Design review of a nanobody against a prolyl 4-hydroxylase alpha subunit domain-containing protein from the PX clade

Target sequence, which may be one domain of the protein: MCSSAIRVDVIHNNHNKRLATSIDGLLSPRECAAWIRYGEGQGFERSFHRQTSEMAHRDNGRITLHSADVAAAVFARVGKFVPANMGGRRPLACNSNIRIYRYAVGQRFGKHIDESVDDENGLTSQWTVLIYLNGGGEGGGGAAAGGASGSKKKGRSDGGGAFAGAGEEGAPLRGGETVFYKGNYGDKVAASFSPRQGACLVHGHGQQCLLHEGAAVTSGVKYLLRTDVMYG

Starting nanobody: EVQLVESGGGLVQPGGSLRLSCAASGRTSIIGFMGWFRQAPGQEREFVALISLSSGKTDYSDSAKGRFTISRDNAKNTVYLQMNSLKPEDTGVYFCAAYHKKIHDEEYWGQGTQVTVSS

Modelled complex:
């Protein structure tokens, strides 16, 4: 039986019905924590680009992992949530070029459109797959912050003491929403998706992609795993 | 894959000029943008200039505006950075960057060329 899914209906126009979908529980909390530990163990490389007239602002830590096995595992879980047919082509795989992102306080990815691209095998990317590895709770945080604090919360004490005492990166994740925009100037919010551990956001490429951004992180650290659904 | 090779760095007096070059090779057809970043010792890499290979439109950092000019020679897959009125604050390693024309988070870097501005 599939995990529960929550849909985000971002845009409906006369020719395109759905531009984004969210799915809760695509990865388990244990899987998410393992990905965070893997990323911190490898070390994230800062990827920074200021906004220009042609390129969006981008500031994050990045790891590129080339893995057909990971792509296949993600595709097995996400493939049923994308259209079975787009212009006569079918979803066949996820992109094996897996990106893991880390956003510290103040880091963000400015407004942009995700474009469809062809790979060397003749497949074309049609959907971004974003998996939030953390977020959605007051004690939730990255592996770097998570140490022993979780064990002290067994009794579900009052809300005032639930927060771990770690430094700024150990604080609960705040900010970092994926925000979609509408209107001729791209200045009106169409939808906003807050990070939740294990949740997946799937949104279209090209004509099926709204202008969107990863809003600045204001507390804690945000971790993402990204791939694409490839059609052929 | 894309390879980038910088040249033209060196030692120059304040007020002087240098012209950096960055030649791209390999799968150059996927490159949409090229530019320059610099890094002083103990500092983070900072943006200097960017040019679109298709349109020729340019963008500059505040510190580069009015002193530096980025240009392109598409036939040679090369971009240039003309640096005038150099200041000691311009000292650092200058890296060429190339960006995929459609994939926002795919970029390539050169090894860097040293620029030193000192009296």
């Amino acid at each position: 039986m599939c995990s529960s899914a929550i849909r985000v209906d971002v845009i409906h126009n006369n020719h395109n019905k759905r531009l984004a979908t969210s799915i809760d529980g695509l990865l388990s909390p244990r899987e998410c924590a393992a990905w965070i530990r893997y990323g911190e163990g490898q070390g994230f490389e800062r990827s920074f680009h200021r906004q220009t007239s042609e390129m969006a602002h981008r500031d994050n830590g990045r790891i590129t992992l080339h893995s057909a096995d990971v792509a296949a595992a993600v595709f097995a879980r996400v493939g049923k949530f994308v259209p079975a047919n787009m212009g006569g082509r079918r979803p066949l795989a996820c992109n094996s070029n897996i990106r893991i992102y880390r956003y510290a306080v103040g880091q963000r990815f400015g407004k942009h459109i995700d474009e469809s691209v062809d790979d060397e095998n003749g497949l074309t990317s049609q959907w971004t797959v974003l998996i939030y590895l953390n977020g959605g709770g007051e004690g939730g945080g990255g592996a770097a912050a998570g140490g022993a604090s979780g064990s002290k919360k067994k009794g579900r004490s009052d809300g005032g003491g639930a927060f771990a005492g770690a430094g700024e990166e150990g604080a609960p994740l705040r900010g970092g929403e994926t925000v979609f925009y509408k209107g001729n100037y791209g200045d009106k919010v169409a939808a906003s998706f807050s990070p939740r551990q294990g949740a997946c956001l799937v949104h279209g490429h090209g004509q099926q992609c709204l202008l969107h951004e990863g809003a600045a992180v204001t507390s804690g650290v945000k971790y993402l795993l990204r791939t694409d659904v490839m059609y052929g | 894959e894309v390879q980038l090779v910088e040249s033209g760095g060196g030692l120059v007096q304040p007020g002087g000029s240098l012209r950096l070059s960055c030649a791209a090779s390999g799968r150059t057809s996927i490159i949409g943008f090229m530019g320059w970043f610099r890094q002083a010792p103990g500092q983070e890499r900072e943006f200097v200039a960017l040019i679109s290979l298709s349109s020729g439109k340019t963008d500059y950092s505040d510190s580069a505006k009015g002193r530096f000019t980025i240009s392109r020679d598409n036939a040679k897959n090369t971009v240039y950075l003309q640096m005038n009125s150099l200041k000691p604050e311009d000292t650092g390693v200058y890296f060429c960057a190339a960006y995929h024309k459609k994939i926002h988070d795919e970029e390539y870097w050169g090894q860097g060329t040293q620029v030193t501005v000192s009296s």

The site combines basic strand residues of the target, including Arg58, Arg62 and Arg99, with loops spanning Thr52 to Met55 and Glu115 to Val117. The binder's CDR1 and CDR2 meet the first loop, while CDR3 reaches the arginines and the second loop. Numbering is sequential along each chain, and all mutations are in the binder. Structures and binding outcomes alike are computed, and none is measured. Each step is compared with the template, meaning the best design so far.

The first step combines Phe33 to Tyr in CDR1 with Glu106 to Leu in CDR3, and the modeled complex is greatly destabilized. Phe33 rests against target Glu54 and Met55, while Glu106 only grazes target Arg62 and Asn97. The variant cannot be placed reliably, so the effects of the added hydroxyl and the lost charge remain unresolved. The template stays.

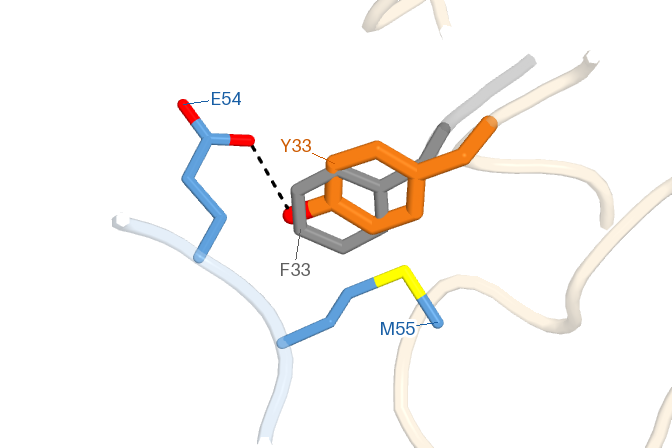
Phe33 to Tyr beside target Glu54 and Met55, with the old side chain gray, the new one orange and target residues blue. Dashes in these pictures mark polar contacts in a single prediction; the text counts only contacts that most of the models share.

Lys102 to Arg, in CDR3, is predicted to reduce affinity. The lysine lies against target Glu115 and Val117, and the variant has no dependable pose. Since arginine keeps the charge, shape may matter here.

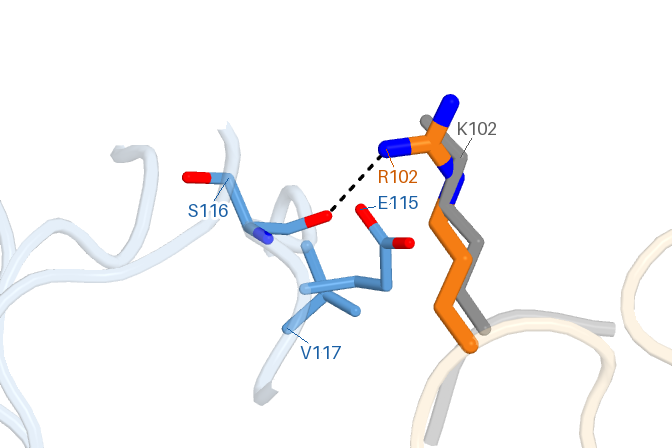
Lys102 to Arg near target Glu115, Ser116 and Val117.

With Phe33 to Leu and, in CDR2, Ser52 to Gly, the nanobody is expected to bind better. Leucine keeps the packing on target Glu54 and Met55, while glycine gives up serine's hydrogen bond to Glu54. Binder Glu107 also loses its hydrogen bond to target Ser47. These contacts do not explain the gain, and neither mutation can be credited alone. Both enter the template.

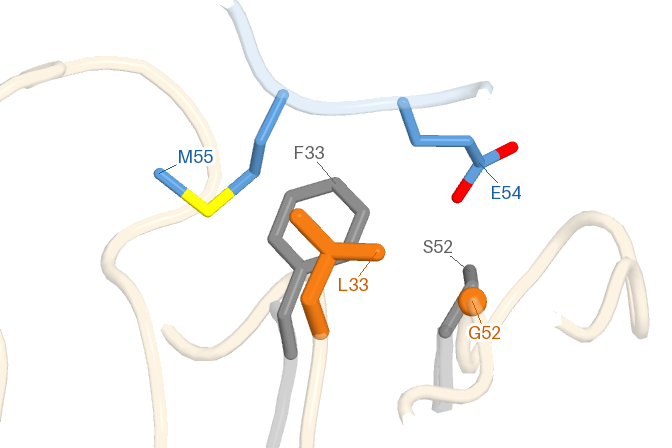
Phe33 to Leu and Ser52 to Gly beside target Glu54 and Met55.

Predicted engagement stays about the same with Glu107 to Asp in CDR3. Glutamate forms salt bridges with target Arg58 and Arg62, whereas the shorter aspartate reaches only Arg62, which appears to suffice. The template keeps glutamate.

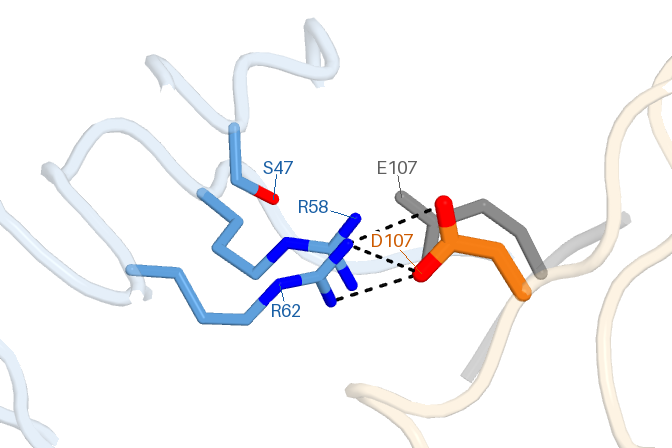
Glu107 to Asp with target Ser47, Arg58 and Arg62.

When Lys102 to Glu is modeled, the complex is severely destabilized. No reliable pose emerges, but an acid in place of the lysine beside target Glu115 would plausibly be repelled. Lysine stays.

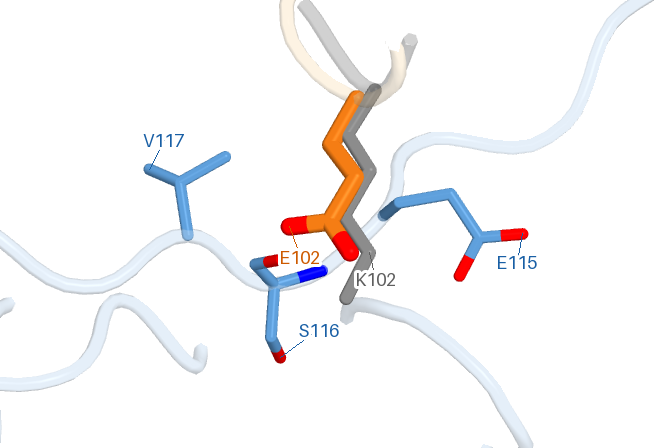
Lys102 to Glu near target Glu115, Ser116 and Val117.

Leu33 to Ile with Asp59 to Leu, in CDR2, is computed to be strongly affinity-reducing. Asp59 hydrogen bonds to the backbone and side chain of target Ser53, which a leucine side chain cannot do. Isoleucine's branching could also disturb the packing on target Glu54 and Met55. Without a trustworthy pose, either or both may be responsible.

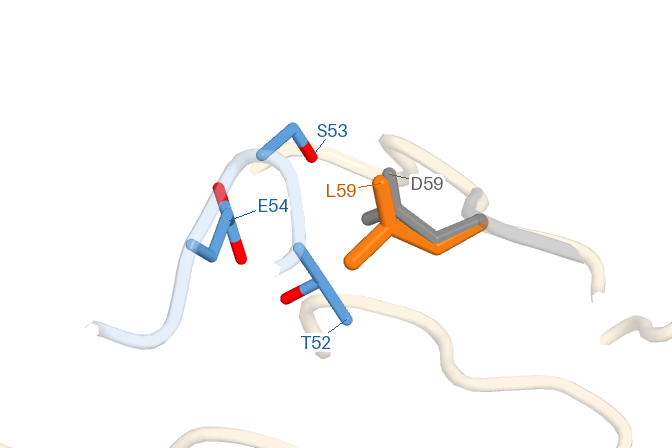
Asp59 to Leu, laid onto the template's pose, with target Thr52, Ser53 and Glu54.

With His104 to Ser and Asp105 to Gln in CDR3, the nanobody is expected to bind far worse. His104 packs against target Phe109 and His112 and hydrogen bonds to the Ile113 backbone. Asp105 makes a salt bridge with target Arg99 and a hydrogen bond with Tyr101. The variant's placement is uncertain, but losing the ring and the charge together probably undermines this region.

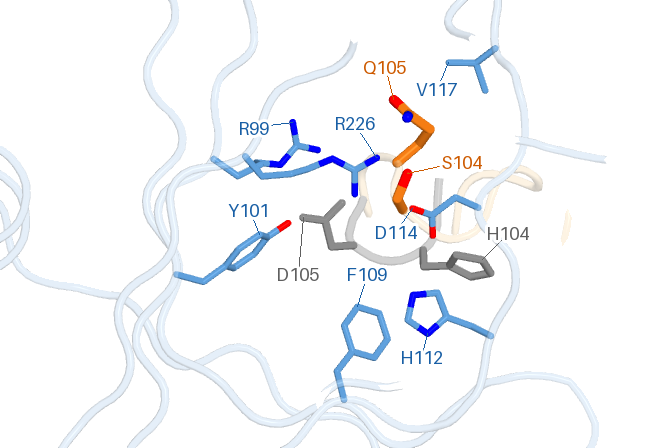
His104 to Ser and Asp105 to Gln, laid onto the template's pose, near target Arg99, Tyr101, Phe109 and His112.

Modeled engagement intensifies with Ile103 to Arg in CDR3. Arginine keeps isoleucine's contact with target Val117 and adds a salt bridge to Asp228, though it nears the like charge of Arg226. Binder His104 trades target His112 and Ile113 for Met55, and binder Lys102 leaves Val117. The new ion pair seems to outweigh these costs, and Arg103 joins the template.

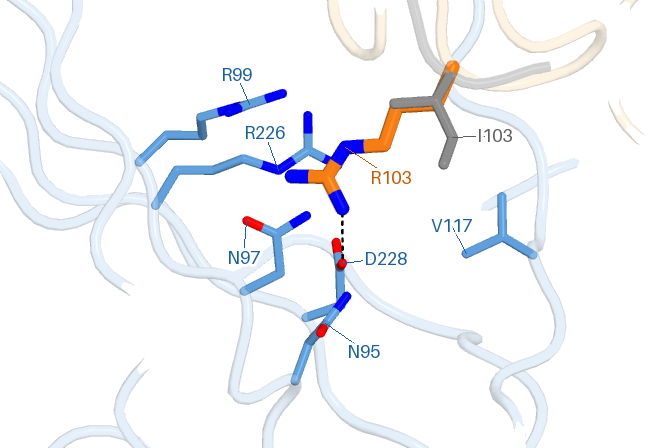
Ile103 to Arg among target Val117, Arg226 and Asp228.

When Arg103 to Gln is modeled, the complex is destabilized. Glutamine still touches target Val117 and gains a hydrogen bond to the Glu115 backbone, but the Asp228 bridge goes, as does a backbone hydrogen bond from binder Asp105 to target Arg99. This supports a role for the charge, and arginine stays.

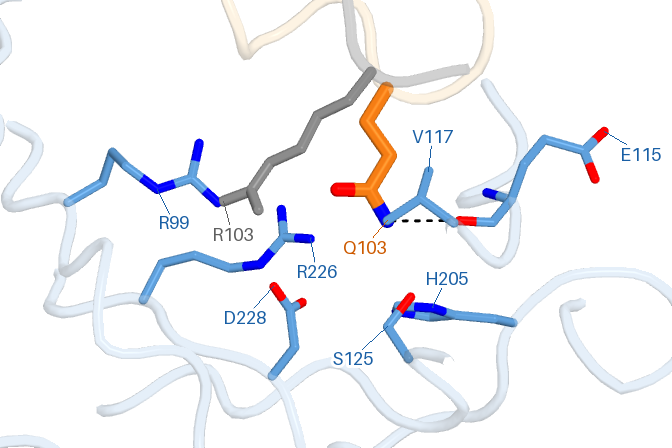
Arg103 to Gln with target Glu115, Val117, Arg226 and Asp228.

Glu107 to Asp, now tried alongside Arg103, is predicted to enhance affinity. Either acid pairs with target Arg62, and binder His100 gains contact with target Val117. In this template glutamate has no bridge to target Arg58 to lose, which may be why shortening it now helps. Asp107 is carried forward.

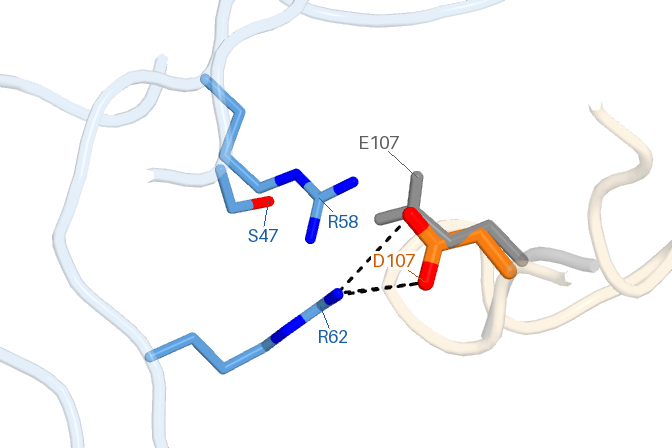
Glu107 to Asp beside target Ser47, Arg58 and Arg62.

With Gly52 to Ser and Glu106 to Tyr, the nanobody is expected to bind far worse. Serine regains its hydrogen bond to target Glu54, while tyrosine exchanges glutamate's hydrogen bond to target Asn97 for packing against His49 and Met55. The pose shifts. Salt bridges form elsewhere, but binder Leu50 leaves target Thr52, and binder Ser55 and Lys57 leave Glu54. The bulky ring may force this movement, although the step does not isolate it.

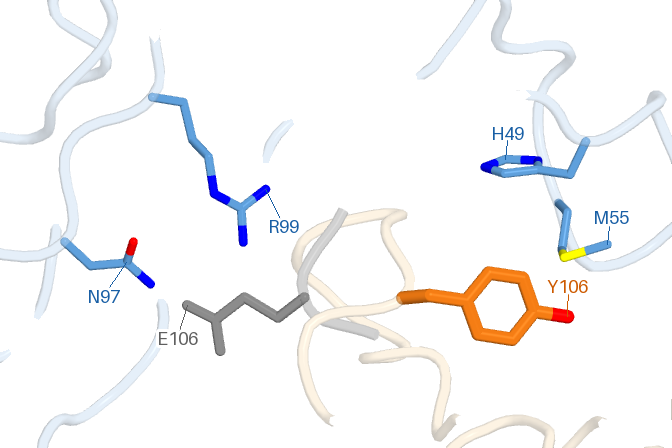
Glu106 to Tyr with target His49, Met55, Asn97 and Arg99.

Predicted engagement wanes with Asp105 to Glu. The binder's backbone hydrogen bonds to target Arg62 and Arg99 survive, but the longer side chain pairs with target Arg226, giving up the Arg99 salt bridge and the Tyr101 hydrogen bond. The exact reach of the carboxylate appears to matter.

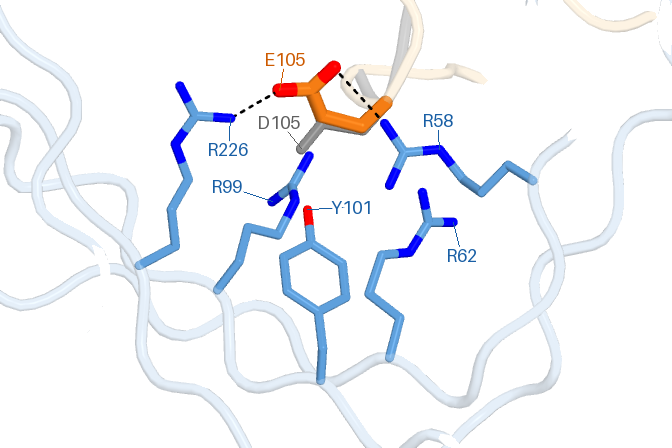
Asp105 to Glu among target Arg58, Arg62, Arg99, Tyr101 and Arg226.

When Leu50 to Ser in CDR2 and Arg103 to Ser are modeled together, the complex is destabilized. Leu50 sits against target Thr52 and Met55, where serine makes no lasting contact. Ser103 only brushes target Val117 and loses the Asp228 bridge. Both losses could contribute.

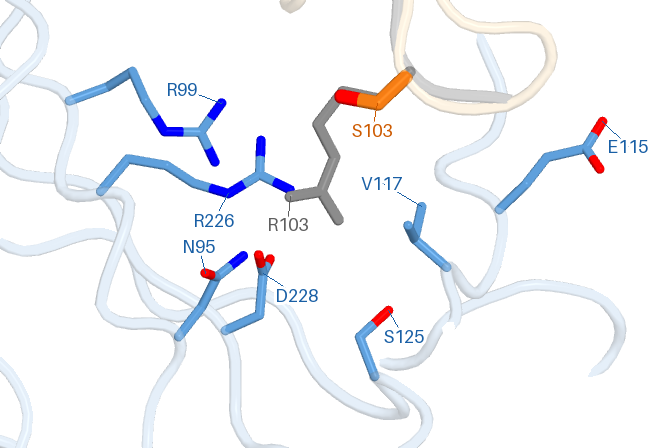
Arg103 to Ser near target Val117, Arg226 and Asp228.

Arg27 to Asn in CDR1, together with Asp107 to Gly, is computed to reduce affinity sharply. The mutations remove the charges that pair with target Glu120 and Arg62, respectively, and glycine may also loosen CDR3. The variant has no reliable pose, and the causes cannot be separated.

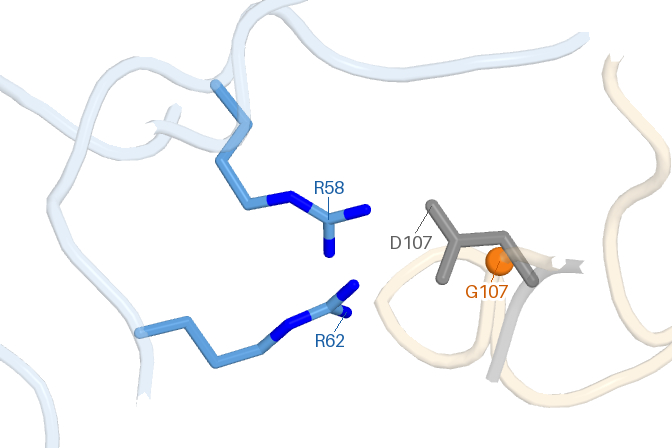
Asp107 to Gly beside target Arg58 and Arg62.

With Asp105 to Leu, the nanobody is expected to bind far worse. Its placement is unresolved, but a hydrocarbon side chain can neither pair with target Arg99 nor hydrogen bond to Tyr101, and probably suits this basic patch poorly.

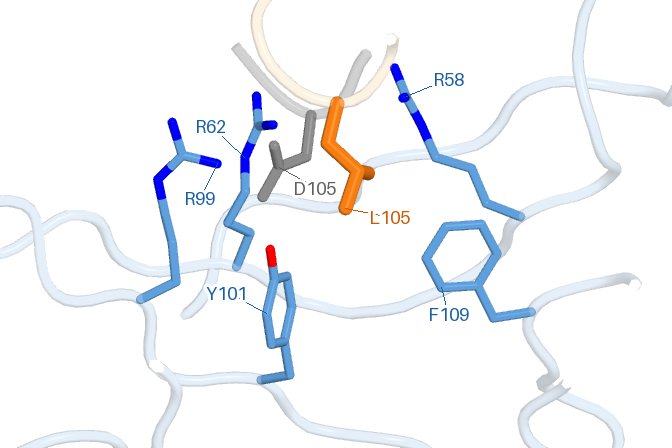
Asp105 to Leu with target Arg58, Arg62, Arg99, Tyr101 and Phe109.

Modeled engagement is essentially unchanged with Leu33 to Tyr. Both side chains lie against target Glu54 and Met55, and the template keeps leucine. This tolerance suggests that Glu106 to Leu drove the loss in the first step, although the surrounding sequence has since changed.

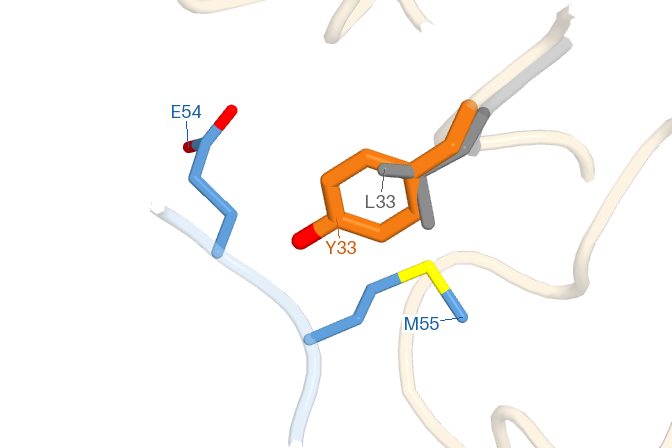
Leu33 to Tyr beside target Glu54 and Met55.

The best design carries Phe33 to Leu, Ser52 to Gly, Ile103 to Arg and Glu107 to Asp. It is predicted to bind far better than the start, with moderate confidence in the modeled interface.

Final sequence: EVQLVESGGGLVQPGGSLRLSCAASGRTSIIGLMGWFRQAPGQEREFVALIGLSSGKTDYSDSAKGRFTISRDNAKNTVYLQMNSLKPEDTGVYFCAAYHKKRHDEDYWGQGTQVTVSS

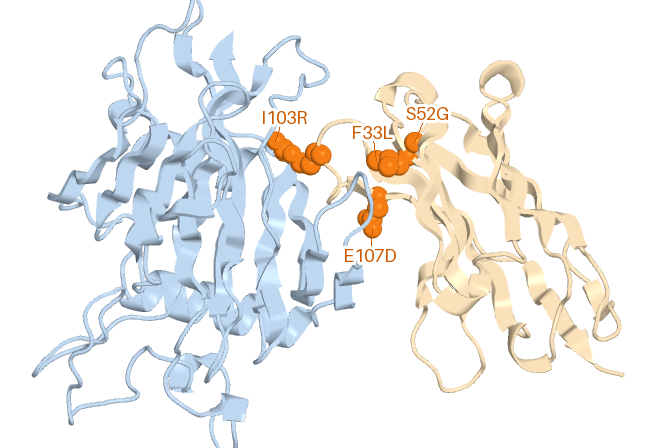
The whole final complex, with the target pale blue, the binder pale orange and side chains that differ from the start as orange spheres.

Against this target, the predictions favor precisely placed charges in CDR3: aspartate at 105 for target Arg99 and Tyr101, arginine at 103 for target Asp228 and Val117, and, alongside that arginine, aspartate at 107 for target Arg62. Lysine at 102, beside target Glu115, is preferred to arginine or glutamate. Position 33 accepts leucine or tyrosine against target Glu54 and Met55. Paired mutations give weaker grounds for keeping binder Arg27 for its salt bridge, Leu50 for packing, Asp59 and Glu106 for hydrogen bonds, and the small Gly52. The predictions disfavor a longer or hydrophobic side chain at 105, a neutral one at 103 and charge reversal at 102.